# Design review: a minibinder against a VapC9 PIN-like protein

The target is a VapC9 PIN-like domain-containing protein from a Candidatus Bathyarchaeota archaeon, and the sequence used may cover just one domain. The binding site is largely helical, with adjoining loops and strands, and mixes hydrophobic side chains with charged and polar ones.

Target sequence: MPTKILCDTNFLLIPLRYKVDIFNETDDAVNDTAKFYVSTQVIDEIKILKMGAKPGFARELSFALQMAEKCHIIEDDSSLLVDDSLIKLAKKQNMIIGTIDKELRKKARSEGVPVVYLRQGRRLLLDGKD

Starting binder, 89 residues: MKKTKKEKEEEEKEEELEKKKQKEKRKLFKIYLAIYLPAMAIAEEVHKKVKENGGTEEDAYEILKPLYDALDIVDAIMSALNKIVKNKQ

In silico complex, binder last:
């Protein structure tokens, strides 16, 4: 079955911030044509951040919402913090988490969840493919 | 839960169709990104030049408003196209 990638907010911003096409680069990192997902909490987070953002950051968050439209939307456990919800969902659905957040990556890996991450601002790599 | 030969063949066909759909979306996204990256580079340069000449962030945003309005139009087009593509499923 296709490889599934669960994206956090910062992963969706990679194309603007690092000039890396996450769709093609993730496919290369996982050696598959991946299926991308975004949780409802991540979408809500982007919308909330955009409401308080100055125009430049709001523009980046508009781009993130466009990225989210290209993903499948999946509901998560809204009783959990976003990072914990992402890890729980990835474990339940056998997904890889896409993120550049070192703390989320460390926590996900400690719970056996693989991570696609950005190395040196240039390439996406898979950590913990099993 | 052993799958039959027919079930495996149907799963493989469905998987290949899904991969083709994803590759088509990636082609359109490449064009979209090719619009956005130069636009954001212009925005960055405007902020830099305004600051170097004693202006505020608000001065830069006023200059950039037409650019951001144009990107809103591009985003609206992409969202409308995405709805058409999803409705064909």
């Amino acid at each position: 079955m296709p490889t599934k990638i669960l994206c956090d907010t910062n992963f969706l911003l990679i194309p603007l911030r690092y000039k890396v096409d996450i769709f093609n680069e993730t496919d290369d990192a996982v050696n598959d044509t991946a299926k991308f997902y975004v949780s409802t909490q991540v979408i809500d987070e982007i919308k909330i951040l955009k409401m308080g953002a100055k125009p430049g950051f709001a523009r980046e968050l508009s781009f993130a919402l466009q990225m989210a439209e290209k993903c499948h939307i999946i509901e998560d456990d809204s009783s959990l913090l976003v990072d914990d919800s992402l890890i729980k969902l990835a474990k339940k659905q056998n997904m890889i988490i896409g993120t550049i957040d070192k703390e989320l990556r460390k926590k996900a890996r400690s719970e056996g969840v693989p991570v696609v991450y950005l190395r040196q601002g240039r390439r996406l790599l898979l950590d913990g493919k099993d | 839960m052993k799958k039959t030969k027919k079930e495996k063949e149907e799963e493989e066909k469905e998987e290949e169709l899904e991969k083709k759909k994803q590759k088509e979306k990636r082609k359109l996204f490449k064009i979209y990104l090719a619009i956005y990256l130069p636009a954001m580079a212009i925005a960055e340069e405007v902020h830099k030049k305004v600051k170097e000449n004693g202006g505020t962030e608000e001065d830069a945003y006023e200059i950039l408003k037409p650019l951001y309005d144009a990107l809103d139009i591009v985003d609206a087009i992409m969202s409308a196209l995405n709805k058409i593509v999803k409705n064909k499923q």

All structures and changes in binding described here are computed predictions, and none has been checked by measurement.

In the starting model, binder helix 1 lays Phe29, Leu33, Tyr36, Leu37 and Met40 across a target patch that includes Pro15, Leu16, Phe23 and Phe63. Binder helix 2 runs past target Pro55, Arg59, Gln66 and Glu69. Each trial is compared with the parent sequence, meaning the best design up to that point.

## Trial 1: Gln22 to Ser and Tyr61 to Asp

Binder Gln22, in helix 1, grazes target Thr33, Ala34 and His72, while Tyr61, in helix 2, rests on target Pro55. For this pair, the prediction is binding essentially unchanged, and the parent sequence stays. Ser22 makes no lasting contact, and Asp61 still lies against the proline. Neither original side chain appears to contribute much.

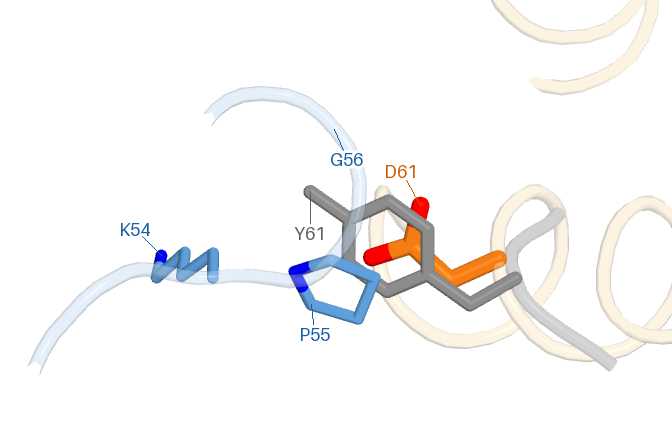
Binder Tyr61 (gray) to Asp (orange), with target Lys54, Pro55 and Gly56 in blue. Here and below, any dashes link polar atoms that lie close in one sampled model; some don't hold up in repeat predictions, and the text doesn't count them.

## Trial 2: Tyr61 to Asp

Here binder Tyr61, beside target Pro55, is replaced alone. The replacement is predicted to be roughly neutral for binding and is not kept. Aspartate again maintains the contact, which suggests that an aromatic ring is optional here.

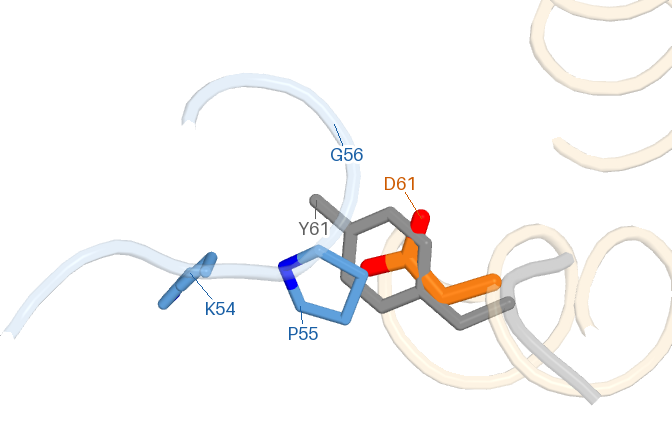
Binder Tyr61 to Asp, beside target Lys54, Pro55 and Gly56.

## Trial 3: Leu71 to Glu

Binder Leu71, in helix 2, leans against target Arg59. Should the binder carry glutamate here, its predicted affinity falls sharply, so leucine stays. The variant cannot be placed reliably on the target, leaving its contacts unknown. Although glutamate can pair with arginine, this position may need a nonpolar group against the arginine's hydrocarbon stem.

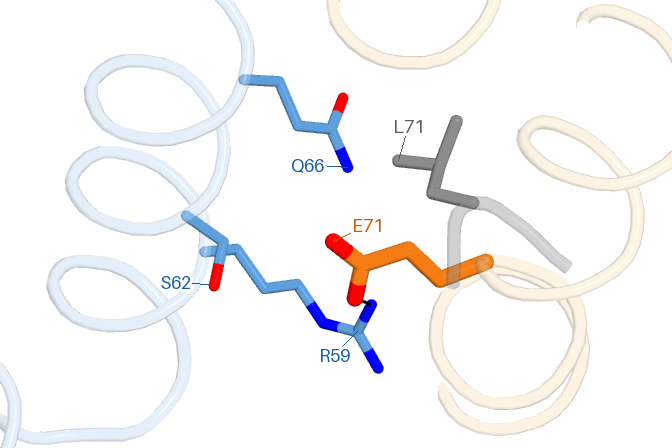
Binder Leu71 to Glu, with target Arg59, Ser62 and Gln66.

## Trial 4: Met40 to Glu

Binder Met40, in helix 1, touches target Leu16 and Arg59. The Glu40 variant is expected to bind less strongly and is set aside. Glu40 still meets Leu16 but loses Arg59 and sits near target Glu60. Repulsion between the acids, plus the cost of putting charge against leucine, probably explains the decline.

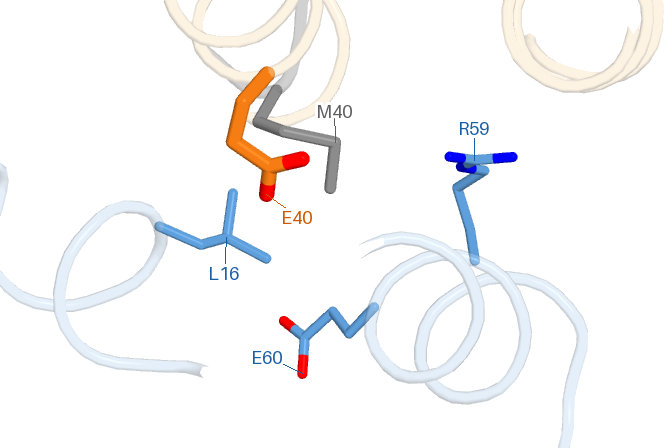
Binder Met40 to Glu, with target Leu16, Arg59 and Glu60.

## Trial 5: Ser79 to Asn

Binder Ser79, in helix 2, hydrogen-bonds to target Gln66 and Glu69. Grafting asparagine onto the parent sequence here loosens its modelled grip, so serine remains. Asn79 keeps the bond to Gln66 but loses Glu69. The compact hydroxyl may fit between these partners better than a longer amide does.

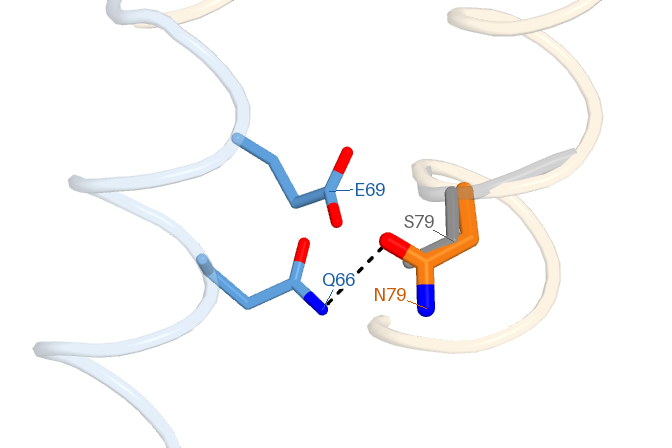
Binder Ser79 to Asn, with target Gln66 and Glu69.

## Trial 6: Tyr68 to Gln and Leu71 to Trp

In helix 2, binder Tyr68 lies against target Pro55 and Arg59 and hydrogen-bonds to the arginine through its backbone. Binder Leu71 touches the same arginine. The computed result is greatly weakened binding, and both replacements are dropped. No dependable bound arrangement emerges. Loss of the tyrosine ring or crowding by tryptophan could be responsible, but the trial cannot separate them.

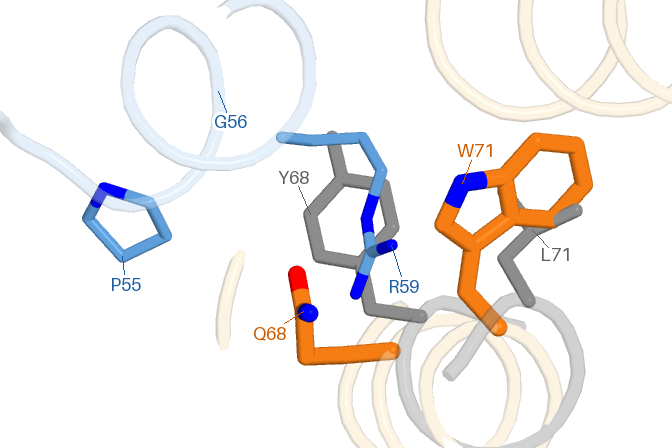
Binder Tyr68 to Gln and Leu71 to Trp, overlaid on the parent's pose, with target Pro55, Gly56 and Arg59.

## Trial 7: Glu15 to Met and Glu57 to Trp

Binder Glu15, in helix 1, brushes target Met1 and Pro2, and Glu57, in helix 2, forms a salt bridge with target Lys54. Together the replacements are predicted to be detrimental to binding, and neither is kept. Met15 finds no stable partner, while Trp57 rests against target Lys54 and Pro55. Helix 1 contacts also shift, with binder Lys19 leaving target Asp32 and Thr33. The new packing may not repay the lost charge pairing, though neither replacement is tested alone.

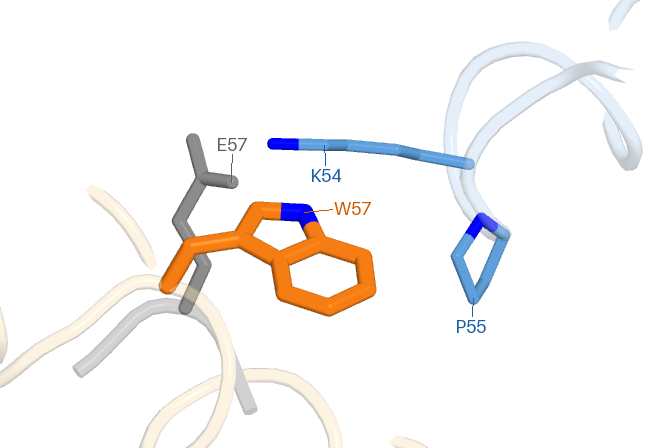
Binder Glu57 to Trp, with target Lys54 and Pro55.

## Trial 8: Lys23 to Arg and Tyr68 to Arg

Binder Lys23, in helix 1, only skims target Thr33, whereas binder Tyr68 covers target Pro55 and Arg59. With both arginines, the binder's affinity is expected to fall steeply, and the parent sequence stands. Arg23 remains marginal. Arg68 keeps the backbone hydrogen bond but loses the ring's packing and brings positive charge near target Arg59. That makes position 68 the likelier cause, although it is not isolated.

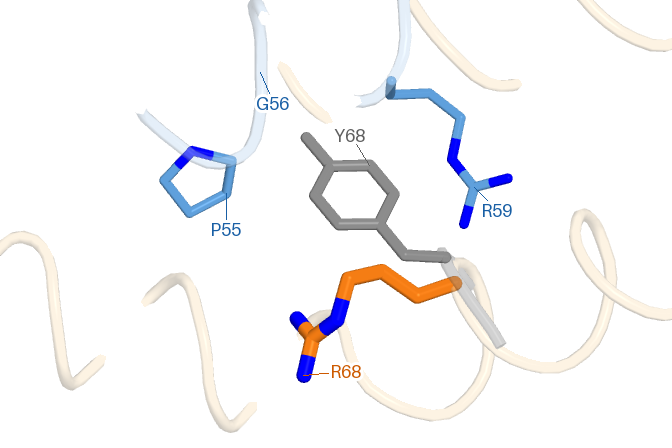
Binder Tyr68 to Arg, with target Pro55, Gly56 and Arg59.

## Trial 9: Leu71 to Ile

Binder Leu71, against target Arg59, is exchanged for its isomer. The Ile71 variant is predicted to bind less strongly and is not adopted. Isoleucine scarcely reaches the arginine. Some contacts appear elsewhere, but binder Tyr36 loses its hydrogen bond to that arginine and binder Phe29 parts from target Phe63. Shape seems to matter as well as hydrophobicity, since isoleucine branches closer to the backbone.

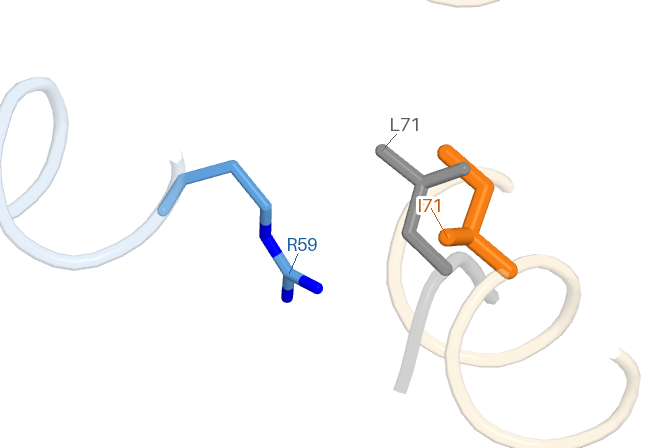
Binder Leu71 to Ile, with target Arg59.

## Trial 10: Leu37 to Met

Binder Leu37, in helix 1, nestles against target Leu16 and Lys19. Putting methionine here loosens the predicted grip on the target, so leucine is retained. Met37 touches the lysine but no longer the target's leucine. A flexible, unbranched chain probably fills this hydrophobic spot less well.

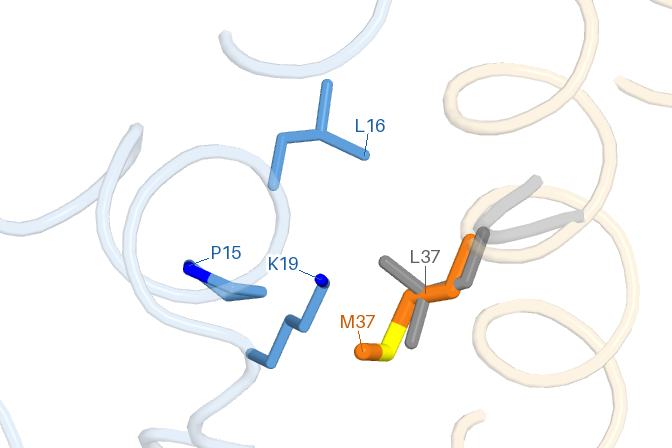
Binder Leu37 to Met, with target Pro15, Leu16 and Lys19.

## Trial 11: Tyr36 to Arg and Met40 to Tyr

Binder Tyr36 contacts target Leu16, Arg59 and Phe63 and hydrogen-bonds to the arginine. Binder Met40, a turn along helix 1, shares the leucine and arginine. The prediction for this pair is much weaker binding, and it is discarded. The modelled placement is too uncertain to assign contacts. Positive charge beside target Arg59 and a bulky ring at binder position 40 are both plausible liabilities.

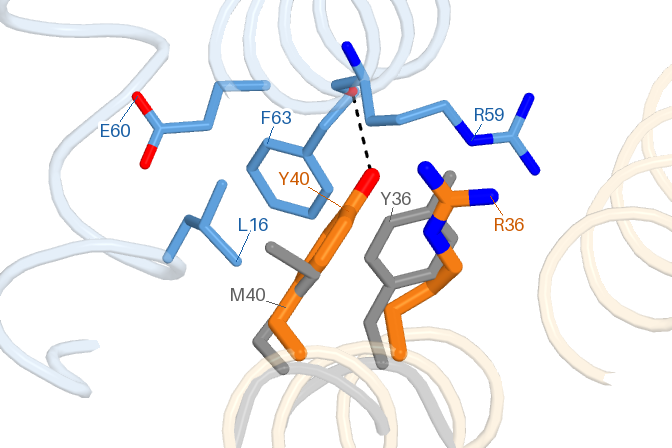
Binder Tyr36 to Arg and Met40 to Tyr, with target Leu16, Arg59, Glu60 and Phe63.

## Trial 12: Tyr32 to Glu

Binder Tyr32, in helix 1, lies against target Phe63 and Gln66. Glutamate here is predicted to benefit binding, and this variant becomes the parent sequence. Glu32 keeps those contacts and adds a salt bridge to target Lys70. Binder Lys25 now touches that lysine too, and binder Gln22 bonds to the backbone of target Ala34, while binder Lys19 leaves target Asp32 and Thr33. The gain could come from the new charge pair or from removing a bulky ring.

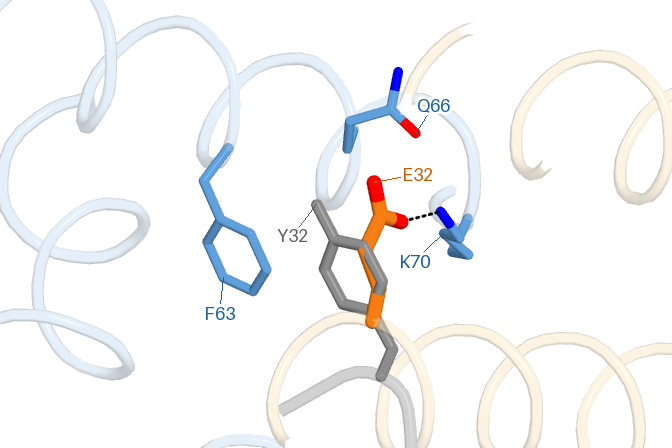
Binder Tyr32 to Glu, with target Phe63, Gln66 and Lys70.

## Trial 13: Asp75 to Ser

Binder Asp75, in helix 2, forms a salt bridge with target Arg59 and touches target Gln66. Should serine take its place, computed affinity drops steeply, so aspartate stays. Ser75 hydrogen-bonds to Gln66 but gives up the salt bridge, and helix 1 contacts rearrange. A neutral hydrogen bond is apparently a poor substitute for negative charge beside the arginine.

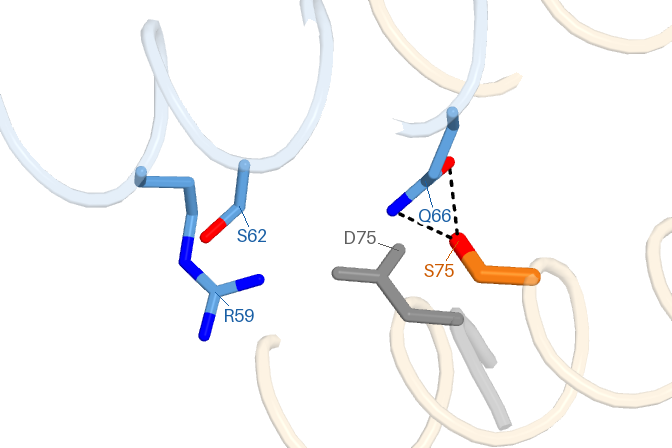
Binder Asp75 to Ser, with target Arg59, Ser62 and Gln66.

## Trial 14: Glu32 to Ser

Binder Glu32 touches target Phe63 and Gln66 and pairs with target Lys70. The Ser32 variant is expected to bind about as strongly, and the parent sequence keeps glutamate. Serine has no salt bridge and only faint contact with Phe63 and Gln66. The gain in trial 12 may therefore owe more to removing tyrosine than to adding charge.

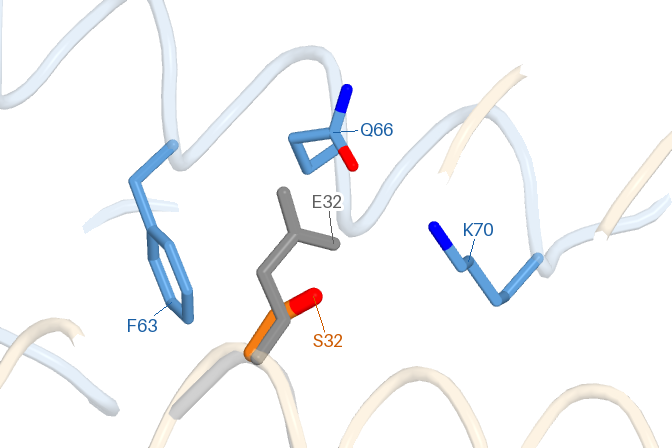
Binder Glu32 to Ser, with target Phe63, Gln66 and Lys70.

## Trial 15: Leu33 to Lys and Asp75 to Pro

Binder Leu33, in helix 1, sits against target Pro15 and Phe63, and binder Asp75 pairs with target Arg59. Introducing both replacements greatly loosens the modelled grip, and neither is carried forward. The variant has no trustworthy placement. Lysine would bring charge into a hydrophobic patch, while proline would remove the salt bridge and could distort helix 2. Either or both may account for the loss.

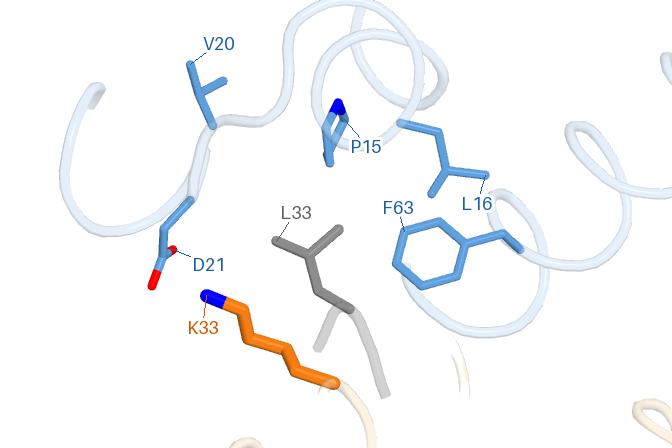
Binder Leu33 to Lys, overlaid on the parent's pose, with target Pro15, Leu16, Val20, Asp21 and Phe63.

## Trial 16: Glu18 to Asp and Lys25 to Leu

In helix 1, binder Glu18 hydrogen-bonds to target His72, and binder Lys25 lies alongside target Lys70. The prediction is improved binding, and both replacements enter the parent sequence. Asp18 keeps the histidine bond and gains a salt bridge to target Lys35, which binder Glu15 now also engages. Leu25 maintains contact with Lys70, and binder Phe29 additionally reaches target Ile22. Better charge pairing and relief of lysine–lysine repulsion may both contribute, in unknown shares.

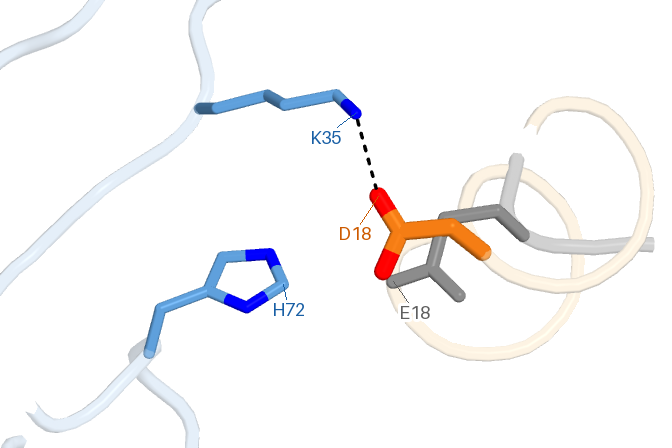
Binder Glu18 to Asp, with target Lys35 and His72.

## The resulting design: Glu18 to Asp, Lys25 to Leu and Tyr32 to Glu

The best design overall comes from trial 16. It is predicted to bind far better than the starting binder, and its interface is modelled with confidence.

Final sequence: MKKTKKEKEEEEKEEELDKKKQKELRKLFKIELAIYLPAMAIAEEVHKKVKENGGTEEDAYEILKPLYDALDIVDAIMSALNKIVKNKQ

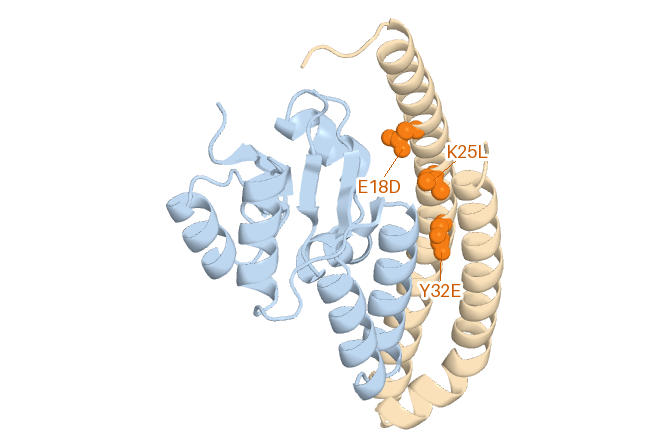
The final complex, with the target pale blue, the binder pale orange, and the changed binder side chains Asp18, Leu25 and Glu32 as orange spheres.

## What this target wants from a binder

The predictions favor surrounding target Arg59 with both packing and negative charge. On the binder, that means aromatic Tyr36 and Tyr68, nonpolar Met40 and Leu71, and acidic Asp75. Support for the tyrosines comes only from paired replacements, and binder Asp72, which also pairs with the arginine, is untested. Binder Phe29, Leu33 and Leu37 cover the neighboring hydrophobic patch, although only Leu37 is tested alone. Small, polar Ser79 suits target Gln66 and Glu69.

The predicted gains lie along helix 1, facing target Lys35, Lys70 and His72. They favor glutamate or serine over tyrosine at binder position 32, and Asp18 together with Leu25. Binder position 61 tolerates aspartate.

The predictions argue against glutamate at binder position 40 or 71, against removing the charge at 75, and, less certainly, against positive charge at 33, 36 or 68. Even the conservative replacements Leu37 to Met, Leu71 to Ile and Ser79 to Asn weaken computed binding, so these positions appear to need a particular shape as well as suitable chemistry.